The target is a bacterial GIY-YIG domain-containing protein, or possibly one domain of it.

Target sequence: MLMAFYVYIMANRRNGTLYIGSTDDLARRVFEHQSQVRGFTAKYGCTMLVWFERHETRESALIRERRLKEWLRSWKLMLIEESNPDWRDLGSDFLG

Starting antibody Fv, numbered sequentially along each chain: VH: EVQLVESGGGLVQPGGSLRLSCAASGFTFDDYIDVWVRQAPGKGLEWVAFIFGSRGSTYYADTMKGRFTISRDNSKNTLYLQMNSLRAEDTAVYYCTRTDLLDNPKTVWGQGTLVTVSS VL: DIQMTQSPSSLSASVGDRVTITCSASSSVEAVYWYQQKPGKSPKPWIYRTSNLESGVPSRFSGSGSGTDFTLTISSLQPEDFATYYCQHVQYKPLTFGQGTKVEIK

In silico complex, binder last:
């Protein structure tokens, strides 16, 4: 139960710059993105968690991440808006 | 071999209803864009509705105005189009298409099923 | 919604001719897909993501373009190429097709 893996998308704004990653600790990784002064997400301000997906294995998450990185941007936008049409920062849900 | 086969077309009176089916076989991936596309006699291609991804979010062309419903039953590998309040202008060959959401996507078309809306 | 306009809507050409079909979008799109359709048959995928030929498509076909302007080119027209060609965008929600370009024998 305790080994969950996640694929996630960070954004700087609605229809903005996207960052795709995977992790075994989503809350920590999101916090790191929000706190970093270096790297892609710091450079472009990608501090909002706009989409994520739980995976049972690390391999499944890595495969999904690789495929999403190669998708057309329009498909990535549809994926985000499917579950998050208002582009809400889902990271605030972990503050509970 | 990958294949899509439409069925359920036929003659129906205006105001009637019809349910189209699209049986999919041979696909090994589970993340698709599935589309119903129609072509009226002598006219071009017009998308009607599509289902996006494994979660199956649905989208409709504005011309449907809530008359058509797309759905997918993954356990039966079948895509459906429920058509209600049919009009003469809905007369067309209806095709289903499936595109794998891979880094090198391939789109498969069925052979189509004819829907004729006439008194 | 993004509109796709093909030009010309029809053309007559001889075997061996170079044929160019254009597809213009009302606003920028990432890519277009091209389809070939012969009378009485379903459309066949022909070119995906602007410039990639589908399996079995002859090398005399090519696609190019970006932004709002895209082309399909046949370098030396063959008898089996007489068909209607459609472009399609896959940009965000509407999956709009162009009105088609019919290529006929002269």

The structures and binding effects described here were all inferred by computation, not observed.

We began with heavy F50L, in CDR-H2, where the phenylalanine rested against the target's M78. Predicted binding after this mutation was reduced, and the starting Fv remained our template, the best design so far. No reliable pose emerged, so we can only guess that leucine was a poorer partner for the methionine than a broad aromatic ring.

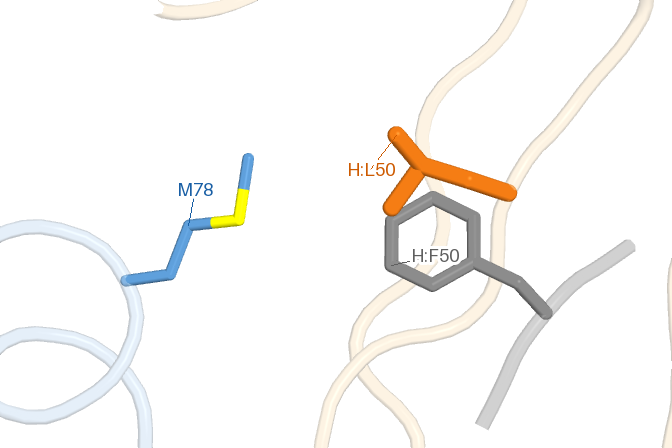
Heavy F50L beside target M78, with the old side chain in gray, the new one in orange and the target in blue. Here and below, any dashes link polar atoms that lie close in one sampled model; the description keeps to bonds found in a majority of the models.

Next came heavy R55G/D103T. The arginine, in CDR-H2, lay against target E82, and the aspartate, in CDR-H3, against target E70. The computed consequence for complex formation was a large loss, so the template stood. Again the pose was uncertain, and we could not assign the damage to either mutation.

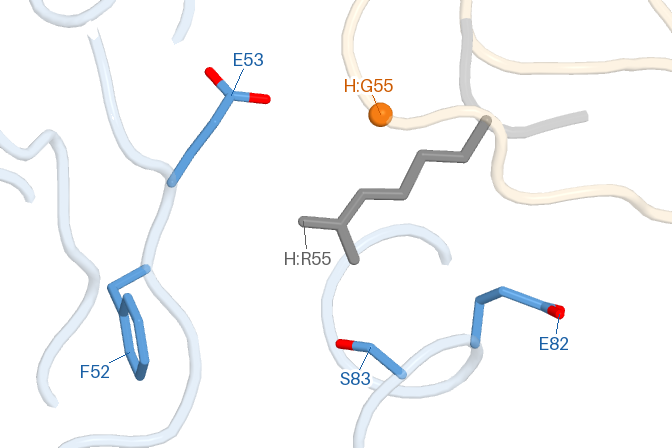
Heavy R55G, with target F52, E53, E82 and S83.

Heavy F29L changed a CDR-H1 ring that touched target R67. When it was introduced, predicted binding held steady, and we kept the template. The leucine found no lasting contact, and heavy L101 lost its backbone hydrogen bond to target W71. The ring's contact with R67 was apparently dispensable.

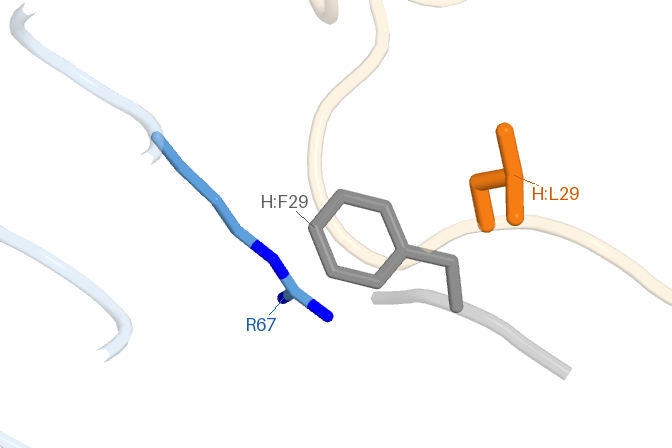
Heavy F29L, with target R67.

Light V90Y took us to CDR-L3, where the valine packed against target L72 and made a backbone hydrogen bond to S74. Under this mutation the modelled interface became stronger, giving us a new template. The tyrosine kept that bond and reached target W75, while the backbone bond of heavy L101 moved from target W71 to W75. The larger aromatic side chain probably helped by covering more of the tryptophan.

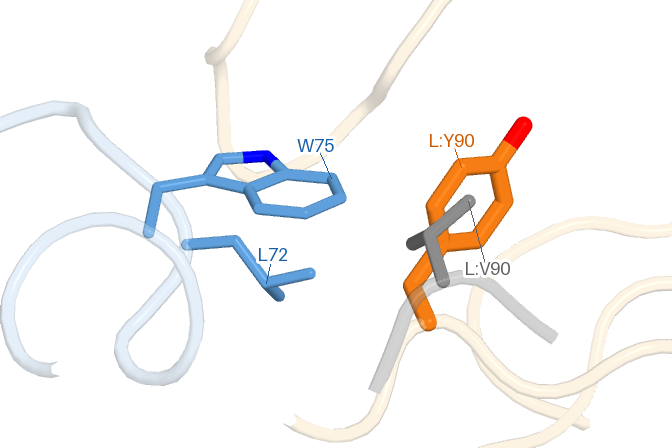
Light V90Y, with target L72 and W75.

In the same loop, light L95F replaced a leucine that had no consistent contact with the target. Binding afterward was predicted to improve, and we carried the mutation forward. The phenylalanine met target S74, W75 and M78, and heavy L102 and P105 also picked up contacts with W75. Plausibly, the ring filled space beside this largely nonpolar patch, at least in this template.

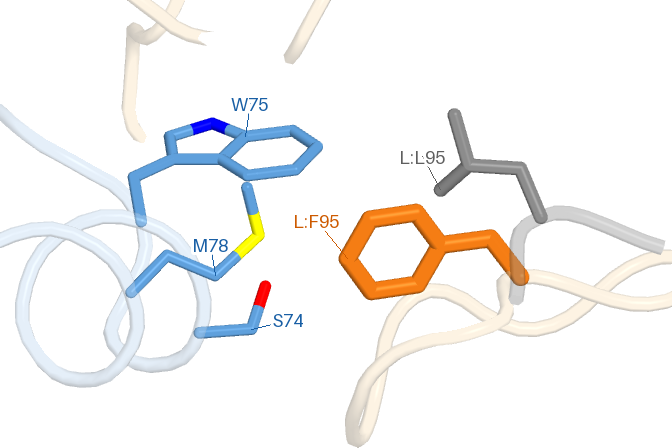
Light L95F, with target S74, W75 and M78.

Light Q91G removed a CDR-L3 side chain that only grazed target S74. For complex formation, the prediction was a large loss, and the mutation was dropped. The glycine grazed S74 too, while heavy L101 lost its backbone bond to target W75. So small a change in contacts hardly explained the result.

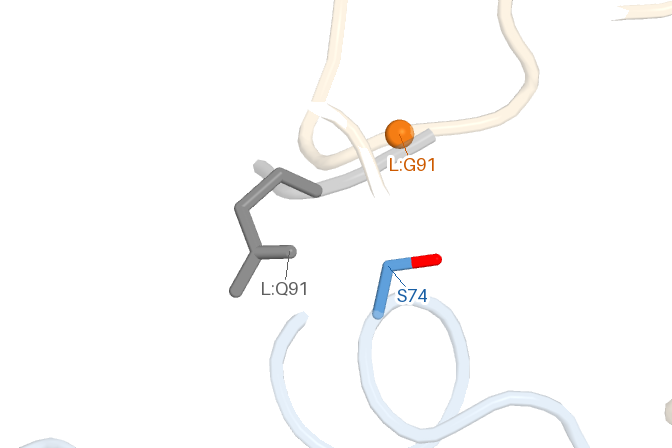
Light Q91G, with target S74.

Heavy L102D/P105G altered CDR-H3, where the leucine's backbone was hydrogen-bonded to target W75 and the proline leaned on the same residue. With the pair introduced, predicted binding improved, and this became the template. The aspartate formed a salt bridge with target R67 and a hydrogen bond to W71, while the glycine kept only a faint contact with W75. Heavy L101 returned its backbone bond to W71. A carboxylate suits an arginine, and glycine may have let the loop settle, but this design could not separate the two effects.

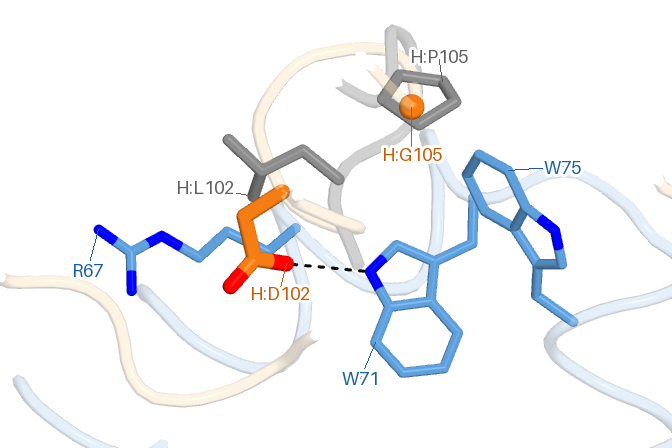
Heavy L102D/P105G, with target R67, W71 and W75, and the old binder laid onto the new pose.

We then combined heavy N104P with light Y92H. The asparagine, in CDR-H3, brushed target W75; the tyrosine, in CDR-L3, packed against target L77 and E81 and hydrogen-bonded to the latter. The modelled interface became much weaker, and neither mutation was kept. Proline now pressed on W75, whereas histidine gave up the tyrosine's contacts and merely skimmed target S74. Proline restricts the backbone and may have distorted CDR-H3, although either mutation could have contributed.

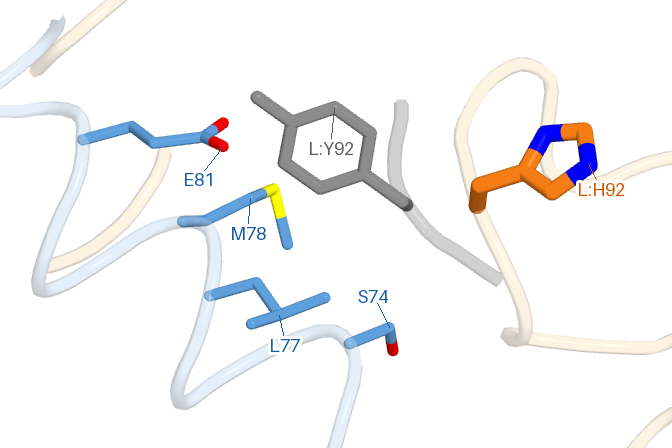
Light Y92H, with target S74, L77, M78 and E81.

Another design paired heavy G105P with light Y92H, changing the glycine at the edge of target W75 and the tyrosine against target L77 and E81. Predicted binding was reduced, leaving the template in place. The restored proline packed against W75, the histidine again just reached target S74, and light E30 lost contacts with target L72 and R73. Twice now, a CDR-H3 proline had added contact with W75 in a poorer design, but both times alongside the histidine.

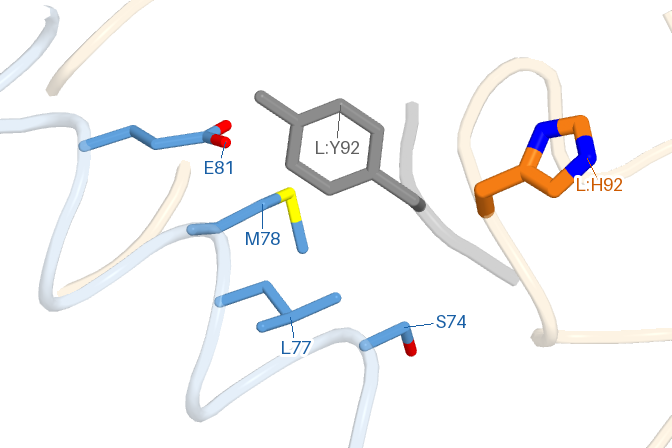
Light Y92H, with target S74, L77, M78 and E81.

Heavy R55L came together with light Q91G. The arginine lay across target E82 and S83, and the glutamine was still at the fringe of target S74. The computed consequence for the complex was no real difference, so we stayed with the template. Leucine retained the E82 contact, and glycine made a backbone hydrogen bond to S74. Heavy D102 lost its salt bridge, but heavy F29, heavy I33 and light A31 gained packing, perhaps in compensation. The cost of light Q91G seemed to depend on its surroundings.

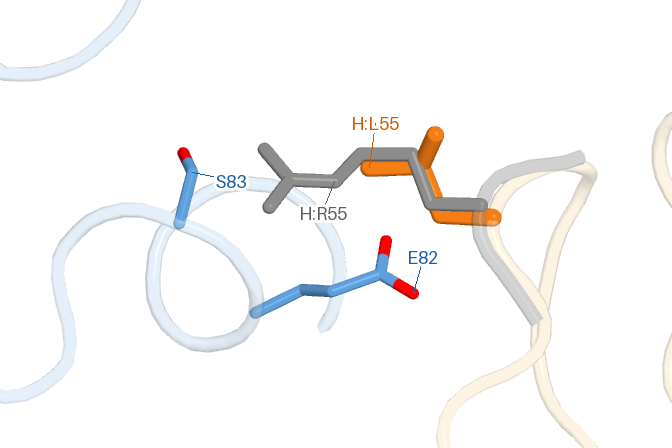
Heavy R55L, with target E82 and S83.

Heavy D31E/L101M made two conservative changes. The CDR-H1 aspartate formed a salt bridge with target R64 and touched W71; the CDR-H3 leucine packed against target W71 and W75, with a backbone bond to W71. When both were introduced, predicted binding held steady, and the template was unchanged. Glutamate and methionine preserved those interactions, suggesting that charge at one position and nonpolar bulk at the other mattered more than exact shape.

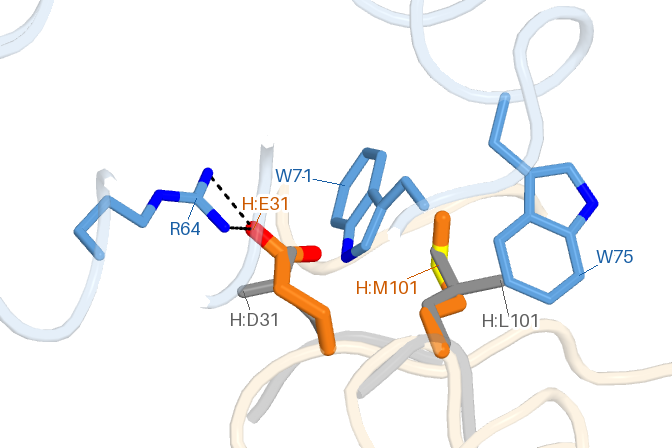
Heavy D31E/L101M, with target R64, W71 and W75.

Light Y92H/F95I changed two CDR-L3 aromatics: the tyrosine against target L77 and E81, and the phenylalanine, which by now contacted only target M78. Under these mutations the modelled interface became stronger, and we adopted both. Yet histidine hardly touched target S74, and isoleucine had no stable target contact, so the contacts did not explain the gain. Neither ring appeared essential in this template, and the earlier losses with light Y92H now pointed more toward the accompanying prolines.

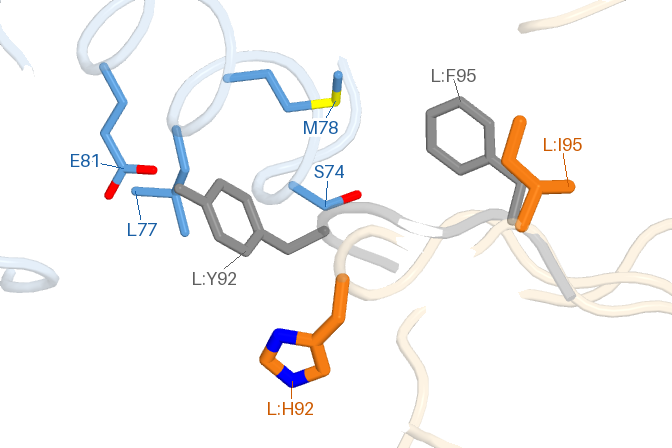
Light Y92H/F95I, with target S74, L77, M78 and E81.

Heavy R55L was then tried alone, replacing the arginine that spanned target E82 and S83. Predicted binding was essentially unchanged, and the arginine stayed. Leucine touched only E82, which suggested that neither the positive charge nor the reach to S83 contributed much.

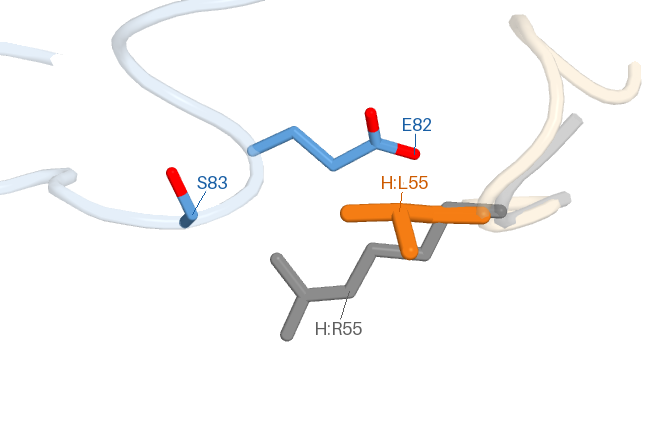
Heavy R55L, with target E82 and S83.

Heavy M55 was also examined, through the mutation R55M at that same contact with target E82 and S83. Its predicted effect on complex formation was negligible, so the template carried on. Methionine, like leucine, packed against E82 alone. A sizeable side chain seemed sufficient here; glycine had appeared only alongside heavy D103T, so its own effect remained unknown.

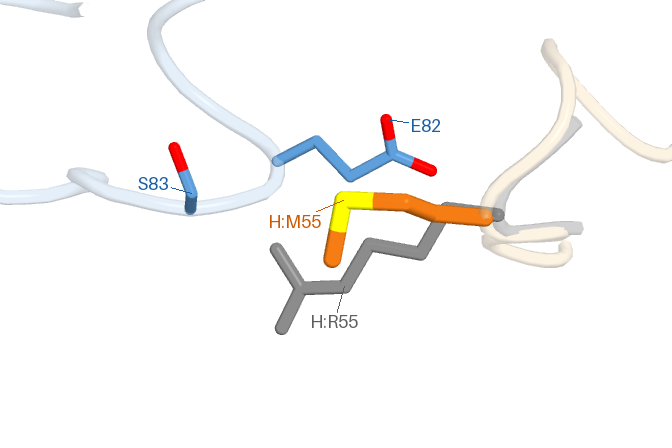
Heavy R55M, with target E82 and S83.

Heavy G105P, on its own, replaced the glycine that lightly touched target W75. With it in the template, predicted binding declined sharply, and we retained glycine. Proline packed against W75, but heavy D30 and D102 both lost their salt bridges to target R67, and heavy R55 slipped off target S83. The likely reading was that a stiffer CDR-H3 could no longer present its aspartate to R67, and extra contact with the tryptophan did not make up for it.

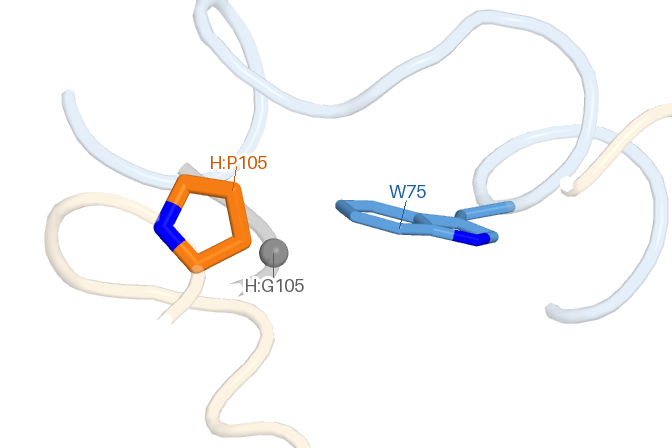
Heavy G105P, with target W75.

The best design overall was therefore the one that introduced light Y92H/F95I. Relative to the start, it carried heavy L102D/P105G and light V90Y/Y92H/L95I. It was predicted to bind far better than the starting Fv, with a confidently modelled interface.

Final sequence: VH: EVQLVESGGGLVQPGGSLRLSCAASGFTFDDYIDVWVRQAPGKGLEWVAFIFGSRGSTYYADTMKGRFTISRDNSKNTLYLQMNSLRAEDTAVYYCTRTDLDDNGKTVWGQGTLVTVSS VL: DIQMTQSPSSLSASVGDRVTITCSASSSVEAVYWYQQKPGKSPKPWIYRTSNLESGVPSRFSGSGSGTDFTLTISSLQPEDFATYYCQHYQHKPITFGQGTKVEIK

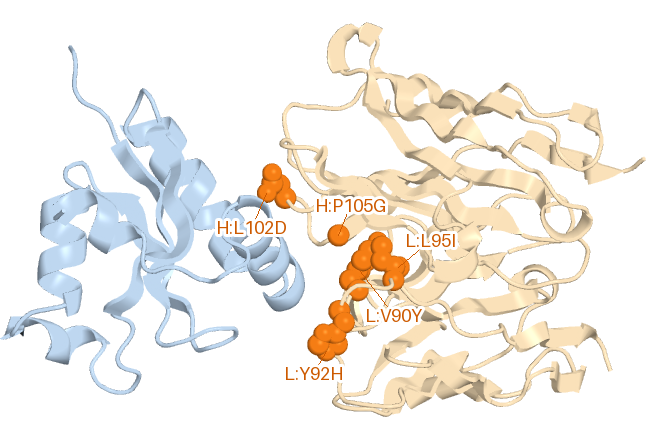
The whole final complex, with the target in pale blue, the binder in pale orange and side chains that differ from the start as orange spheres.

So what does this target want from a binder? The predictions favored aromatic and nonpolar cover for its W71, L72, W75, M78 and L79, supplied by phenylalanines at heavy 50 and 52, leucine or methionine at heavy 101, and tyrosine at light 90. They favored acids facing its arginines: heavy D30 and D102 for R67, and aspartate or glutamate at heavy 31 for R64. Hydrogen bonds completed the modelled interface, from heavy S57 to target E82, light E30 to target R73 and S74, and light R49 to the backbone of target E70.

Heavy 55 accepted arginine, leucine or methionine, and light 92 and 95 did best as histidine and isoleucine together, despite little direct contact. The predictions argued against leucine at heavy 50 and against proline in place of glycine at heavy 105, and they suggested caution with proline at heavy 104 and glycine at light 91. Above all, they disfavored extra packing on target W75 that came at the expense of the salt bridges to R67.